# Shaping a helical minibinder to the RelE3 toxin

A phenylalanine on a β-strand lay at the heart of the binding site on the target, toxin RelE3 from Methanomicrobia. Leucines and isoleucines extended it into a hydrophobic patch, bordered by charged side chains.

Target sequence: MYSILYSPGARRDLQKLPIDVAKRIVTAIREIQDDPKAHAKKLKGSPKSPLYSLRIGEYRVIMSIDGDKLIIFVIEVGHRSVIYRKS

Starting 90-residue minibinder: MSEAERAFRRISENLLEAIREALIHPEAAAGLMRLAAALAEMPGVDPDDRRRFLSSALDLMISIGRGSDDPDVREALELARRERERLRRQ

Computed backbone of the complex, before any changes:
């Protein structure tokens, strides 16, 4: 079973969300904990890219999945429409 | 700016912050350095941005890993030093 770690950025992302949404996202990541590569989609890039995406409703989670250390490292959580924000 | 470049900037910024915290999560340190090296080869991204990011990630890990006895941090430090030497040969 993979260990799940959250980057500082991902922790801040979750804190900005309504608590019910944040709980749903955390639950969804735990549900794939046994075989995360089977459930997340590999991001387009080099063939050896360790980056994966998991869609949860209107939100997307970007994560690294380390099969050697059995670690899911959550890098970013965001609403799918946030790409152009000026903050 | 392309969608790939925007994603790279967001992810690389978050990854640098994660590396800064590697002593808190030492089990992730080597994986973070492998991810940094992989992200630096992402296609569709400005080569100067990739190189600048990788150099920053390597310098940061070497700085925070100096003096650590944690074997996961020392593995990450070894990876970072090897990657720095690879960059110097280019």
């Amino acid at each position: 079973m993979y260990s799940i770690l959250y980057s500082p950025g991902a922790r801040r992302d979750l804190q900005k969300l309504p608590i019910d949404v944040a709980k749903r996202i955390v639950t969804a990541i735990r549900e794939i904990q046994d075989d995360p590569k089977a459930h997340a989609k590999k991001l387009k890039g080099s063939p050896k890219s360790p980056l994966y995406s998991l869609r949860i409703g209107e939100y997307r989670v970007i994560m690294s999945i380390d099969g050697d250390k059995l670690i899911i490292f959550v890098i970013e959580v965001g609403h799918r429409s946030v790409i152009y924000r000026k903050s | 700016m392309s969608e790939a470049e925007r994603a790279f900037r967001r992810i690389s910024e978050n990854l640098l912050e994660a590396i800064r915290e590697a002593l808190i999560h030492p089990e992730a340190a080597a994986g973070l350095m492998r991810l940094a090296a992989a992200l630096a080869e992402m296609p569709g991204v400005d080569p100067d941005d990739r190189r600048r990011f990788l150099s920053s990630a390597l310098d940061l890990m070497i700085s925070i890993g100096r003096g650590s006895d944690d074997p996961d941090v020392r593995e990450a430090l070894e990876l970072a030093r090897r990657e720095r030497e690879r960059l110097r040969r280019q």

Every verdict on binding came from a computed assessment of a modelled structure, and nothing was measured. Each candidate was built from the running best and compared with it.

## The charged rim and the strand surface

Binder helices 1 and 2 covered that phenylalanine, target F73. The first candidate carried R10E in helix 1, where the arginine had packed against target E76 and formed a salt bridge with it. Predicted binding went down. No reliable pose emerged, but an acid facing another acid plausibly turned attraction into repulsion.

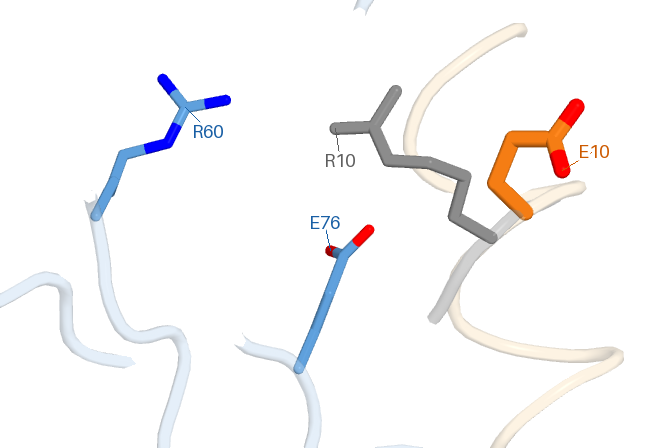
R10E laid onto the earlier pose, with the old side chain gray, the new one orange, and target R60 and E76 blue. In every panel, a dashed line is a polar contact in that particular model; the discussion ignores those that don't recur across predictions.

E27R replaced a helix 2 glutamate that had rested on target L5 and I71. The complex was predicted to form more readily, and this became the running best. The arginine still lay against I71 and hydrogen-bonded to target S3 and the backbone of K69. Its reach and hydrogen-bond donors probably suited this polar border.

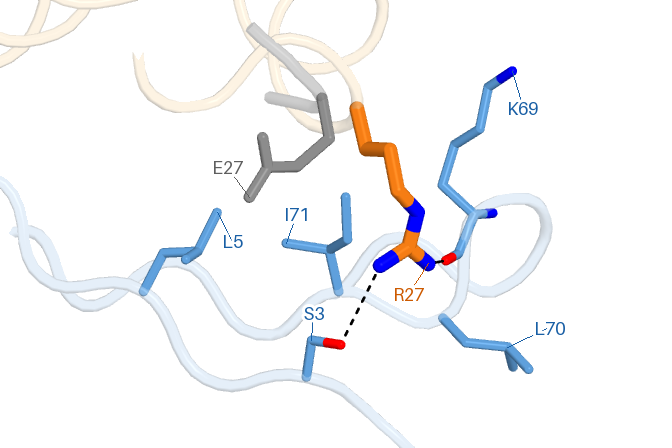
E27R beside target S3, L5, K69, L70 and I71.

L35Q changed a helix 2 leucine that had touched target P50 and L51. What followed for modelled binding was impairment. The glutamine contacted target S49, L51 and S64, hydrogen-bonding to S64 and the S49 backbone. Those bonds may not have repaid the cost of stripping water from an amide.

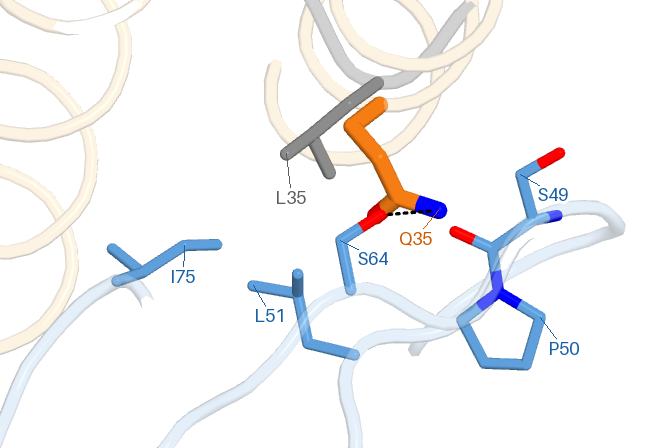
L35Q among target S49, P50, L51, S64 and I75.

R10W exchanged the arginine paired with target E76 for tryptophan. It left a much weaker binder in the prediction, with no dependable pose. As with glutamate, the loss of positive charge was a likely cause, and aromatic bulk did not compensate.

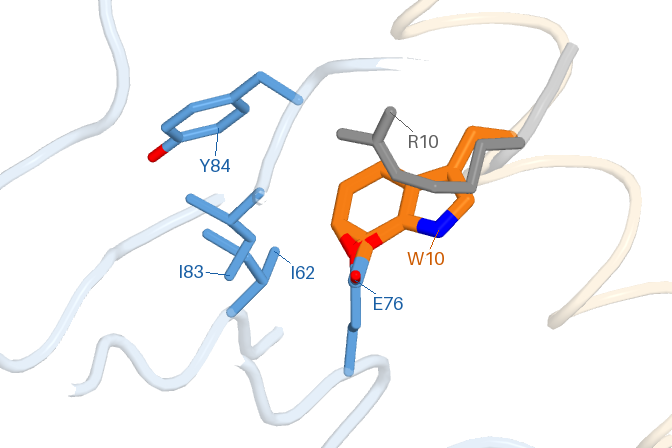
R10W with target I62, E76, I83 and Y84.

E75Y altered a helix 4 glutamate that had formed a salt bridge with target K69. The computed outlook was strongly negative. The binder could not be placed with confidence, suggesting that this peripheral charge pair helped to position it.

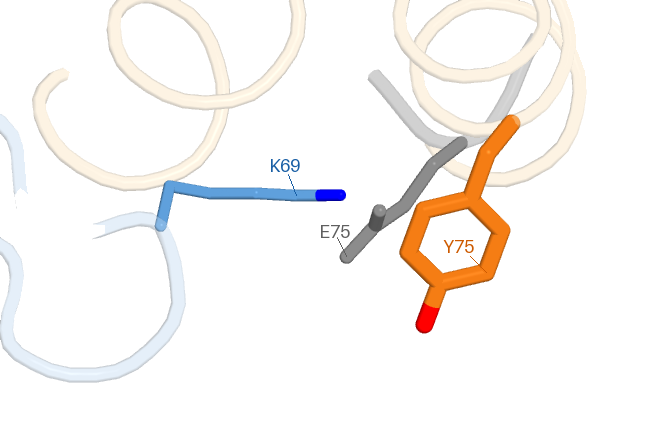
E75Y near target K69.

## The faces of helices 1 and 2

A18T enlarged a helix 1 alanine that had sat against target F73. Predicted affinity rose, and the substitution joined E27R in the running best. The threonine only grazed target L5, S7 and P8. Elsewhere, binder I11 gained packing with target I75 and binder R34 a salt bridge with target D68, while binder L35 lost touch with target L51. A small shift in seating was possible, but the threonine's own contacts did not explain the gain.

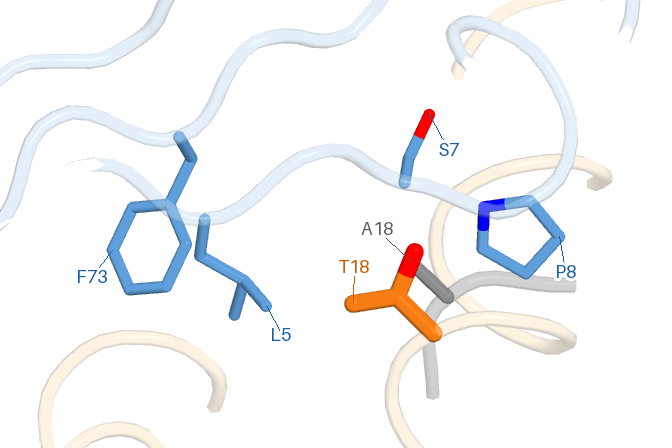
A18T with target L5, S7, P8 and F73.

R34L+D72G removed two charges: R34 in helix 2 had paired with target D66 and D68, and D72 in helix 4 with target K69. Predicted binding dropped sharply, and no trustworthy pose remained. Lost salt bridges or a helix loosened by glycine could have been responsible, but neither substitution was tested alone.

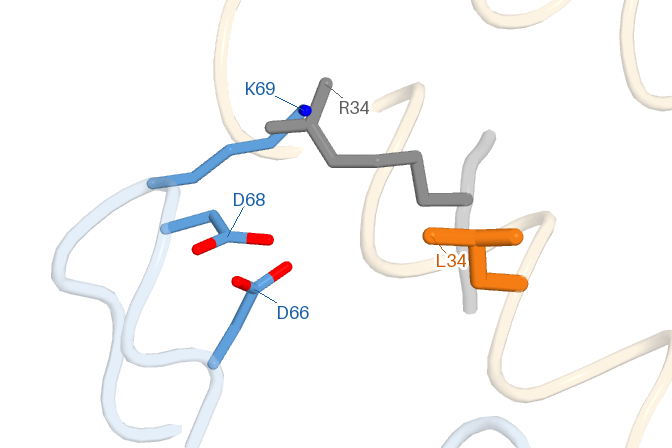
R34L with target D66, D68 and K69.

A38F put a ring where a helix 2 alanine had touched target P50. The complex was expected to form less readily, so the candidate was set aside. The phenylalanine lay against target S49, P50 and L51. Binder T18 and L35 gained packing, but binder A28 lost target F73 and binder R34 lost target D68. Accommodating the ring may have disturbed the rest of helix 2.

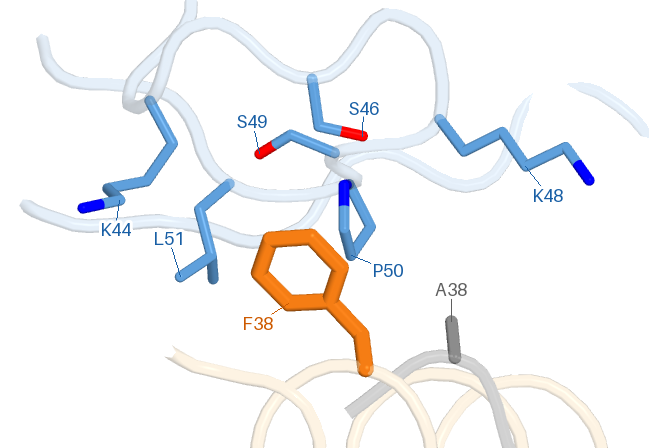
A38F beside target K44, S46, K48, S49, P50 and L51.

E3R reversed a charge near the start of helix 1, where the glutamate had no lasting contact with the target. Essentially no net effect on modelled binding followed, and the running best was unchanged. The arginine found no steady partner either, which probably explained the indifference.

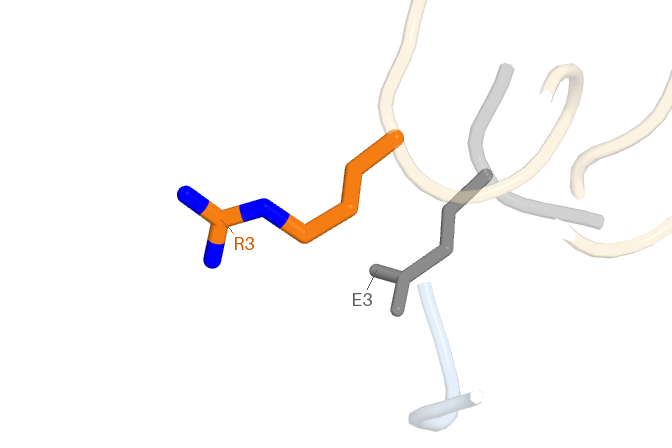
E3R, with no target residue close enough to be drawn.

## The target's loop and C-terminal tail

I11R+A38F replaced the helix 1 isoleucine resting on target I75 together with the alanine on target P50. The pair left a stronger binder in the prediction and entered the running best. Binder R11 kept the I75 contact, formed a salt bridge with target E76, and hydrogen-bonded to the backbone of target Y84 and K86. Binder F38 touched target S46, S49, P50, L51 and S87. Binder E3 and A4 also met target Y84, and binder R10 gained a salt bridge with target D13, although a few packing contacts were lost elsewhere.

Since A38F alone had been unfavorable, I11R made the difference in this setting, perhaps by holding the target's tail where the ring could reach it. I11R was never tested with alanine at position 38.

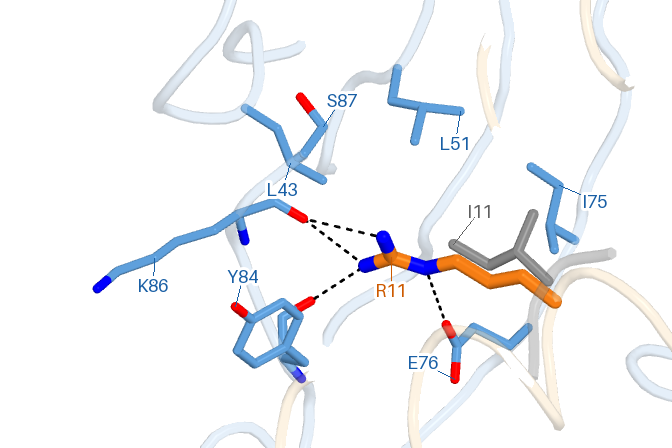
I11R with target L43, L51, I75, E76, Y84, K86 and S87.

F38Q put an amide in place of the ring spanning the target's P50 loop and S87. The computed outlook was strongly negative. The glutamine touched only target S49, and although binder M42 reached target S87, binder R11 lost its bond to the target K86 backbone. The ring had probably supported loop and tail together.

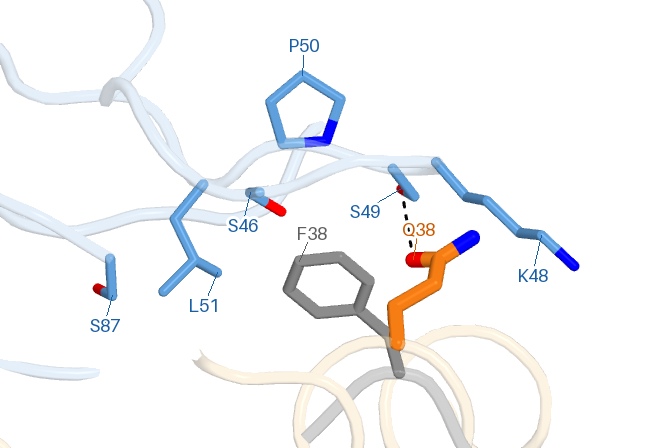
F38Q with target S46, K48, S49, P50, L51 and S87.

R11Q+T18I changed the binder arginine that engaged target I75, E76 and the tail, along with the threonine that by then lay on target F73. Predicted affinity fell steeply, and no pose was convincing. Glutamine could not supply the salt bridge, and isoleucine may have crowded F73, but their effects could not be separated.

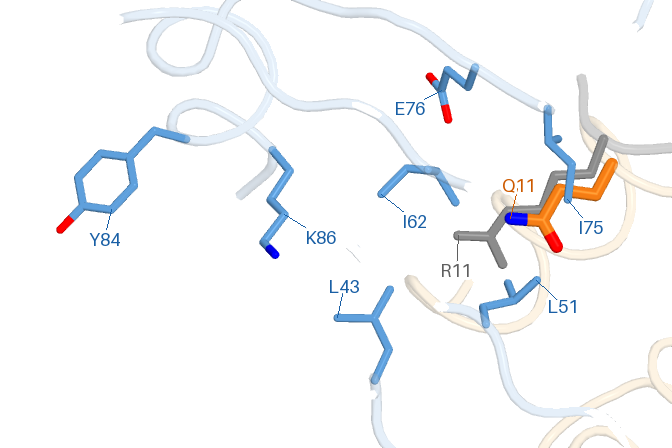
Binder R11Q with target residues including I75, E76, Y84 and K86.

## The edges of the site

H25F altered the loop between binder helices 1 and 2, where histidine had leaned on target L5. Predicted binding went down a long way. The phenylalanine touched target L5 and F73, but the binder adopted a different pose. The more hydrophobic ring may have drawn it toward the central patch at the expense of the overall fit.

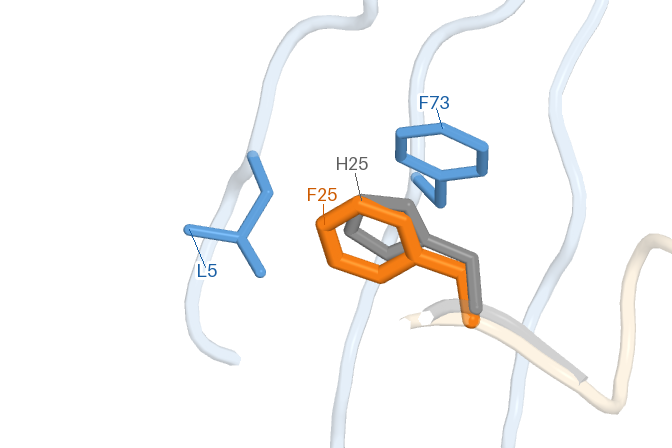
H25F with target L5 and F73, the old binder laid onto the new pose.

E21D+D72I shortened the helix 1 glutamate paired with target R11 and replaced the aspartate paired with target K69. The complex was predicted to form far less readily. Both salt bridges vanished: binder D21 rested on target P8, and binder I72 merely brushed target K48 and S49. Binder R27 and E75 also lost their bonds to K69. The loss of this polar network probably mattered, though neither substitution could be singled out.

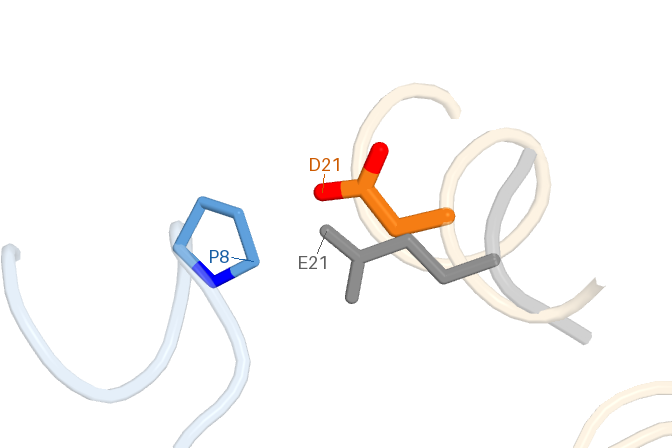
E21D with target P8, the old binder laid onto the new pose.

F38W enlarged the ring lying between the target's P50 loop and S87. The modelled consequence was impaired binding. Tryptophan kept target S46, S49 and P50 but lost L51 and S87. Binder R11 also released target K86, and binder L35 left target S64. The larger ring apparently fitted the space less well.

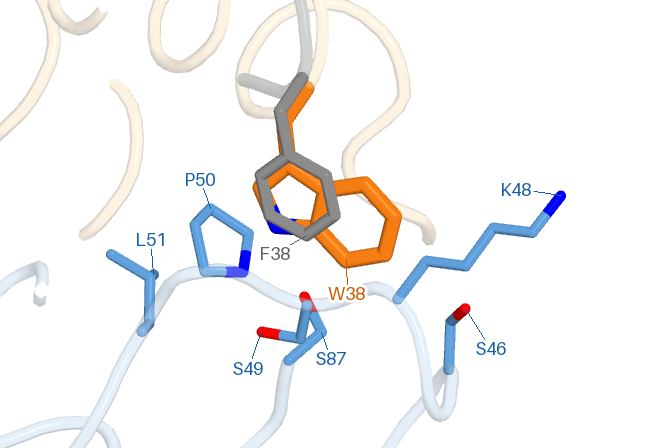
F38W with target S46, K48, S49, P50, L51 and S87.

R10D replaced the arginine that by then bridged target D13 and E76. It left a far weaker predicted binder. The pose changed, and the aspartate made only glancing contact with target K16. Together with R10E and R10W, this pointed to a need for positive charge here.

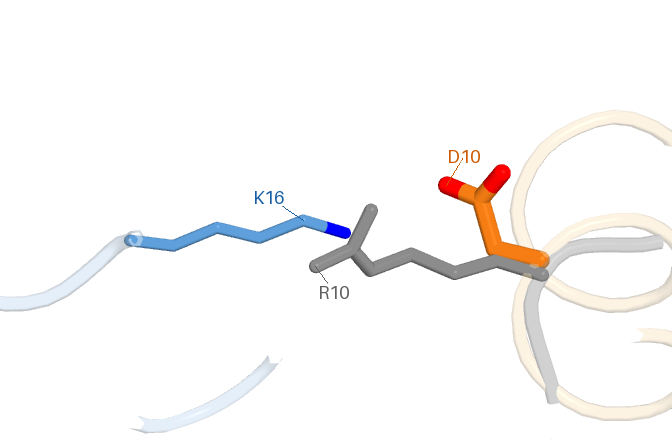
R10D with target K16, the old binder laid onto the new pose.

F38V put a small branched side chain in place of the ring touching the target's P50 loop and S87. Predicted affinity fell. Valine reached only target S49 and P50, although binder L35 gained contact with P50. Like glutamine and tryptophan, it missed target L51 and S87, suggesting that shape mattered as well as hydrophobicity.

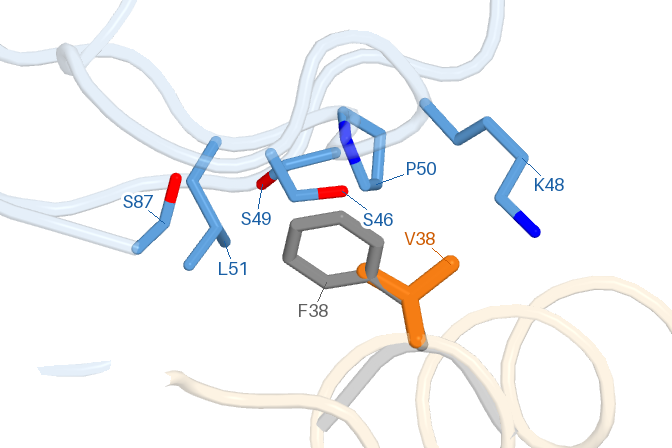
F38V with target S46, K48, S49, P50, L51 and S87.

## The interface as a whole

The best design carried I11R+A18T+E27R+A38F. It was predicted to bind far better than the starting design, and its interface was modelled with confidence.

Final sequence: MSEAERAFRRRSENLLETIREALIHPRAAAGLMRLAAFLAEMPGVDPDDRRRFLSSALDLMISIGRGSDDPDVREALELARRERERLRRQ

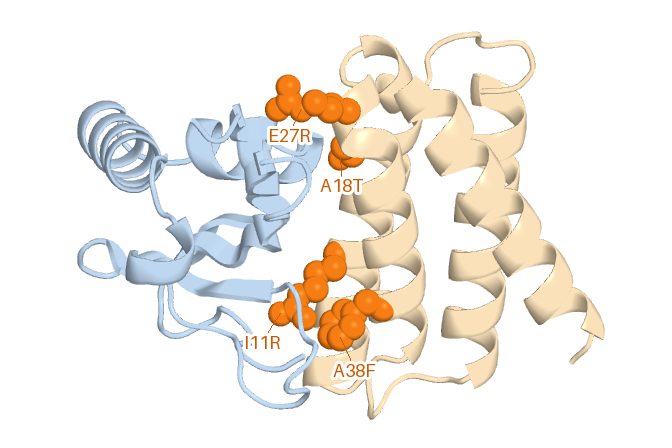
The final complex, with the target pale blue, the binder pale orange and the side chains that differ from the start as orange spheres.

The predictions favored a largely hydrophobic center, with binder L15, T18, L32 and L35 covering target F73. Threonine was preferred to alanine at position 18, and leucine to glutamine at 35. Beside this center, they favored arginine at binder position 11, reaching target E76 and the tail backbone, in combination with phenylalanine at 38, spanning loop and tail.

Around the rim, the favored design offered complementary polar partners: binder R10 for target D13 and E76, binder R27 for target S3 and the K69 backbone, and binder E75 for the K69 side chain. The salt bridges of binder E21, R34 and D72 also seemed worth keeping, though that evidence came only from paired substitutions. The predictions argued against removing or reversing these charges, against phenylalanine at position 25, and, once binder R11 was present, against trading F38 for a smaller, larger or polar side chain.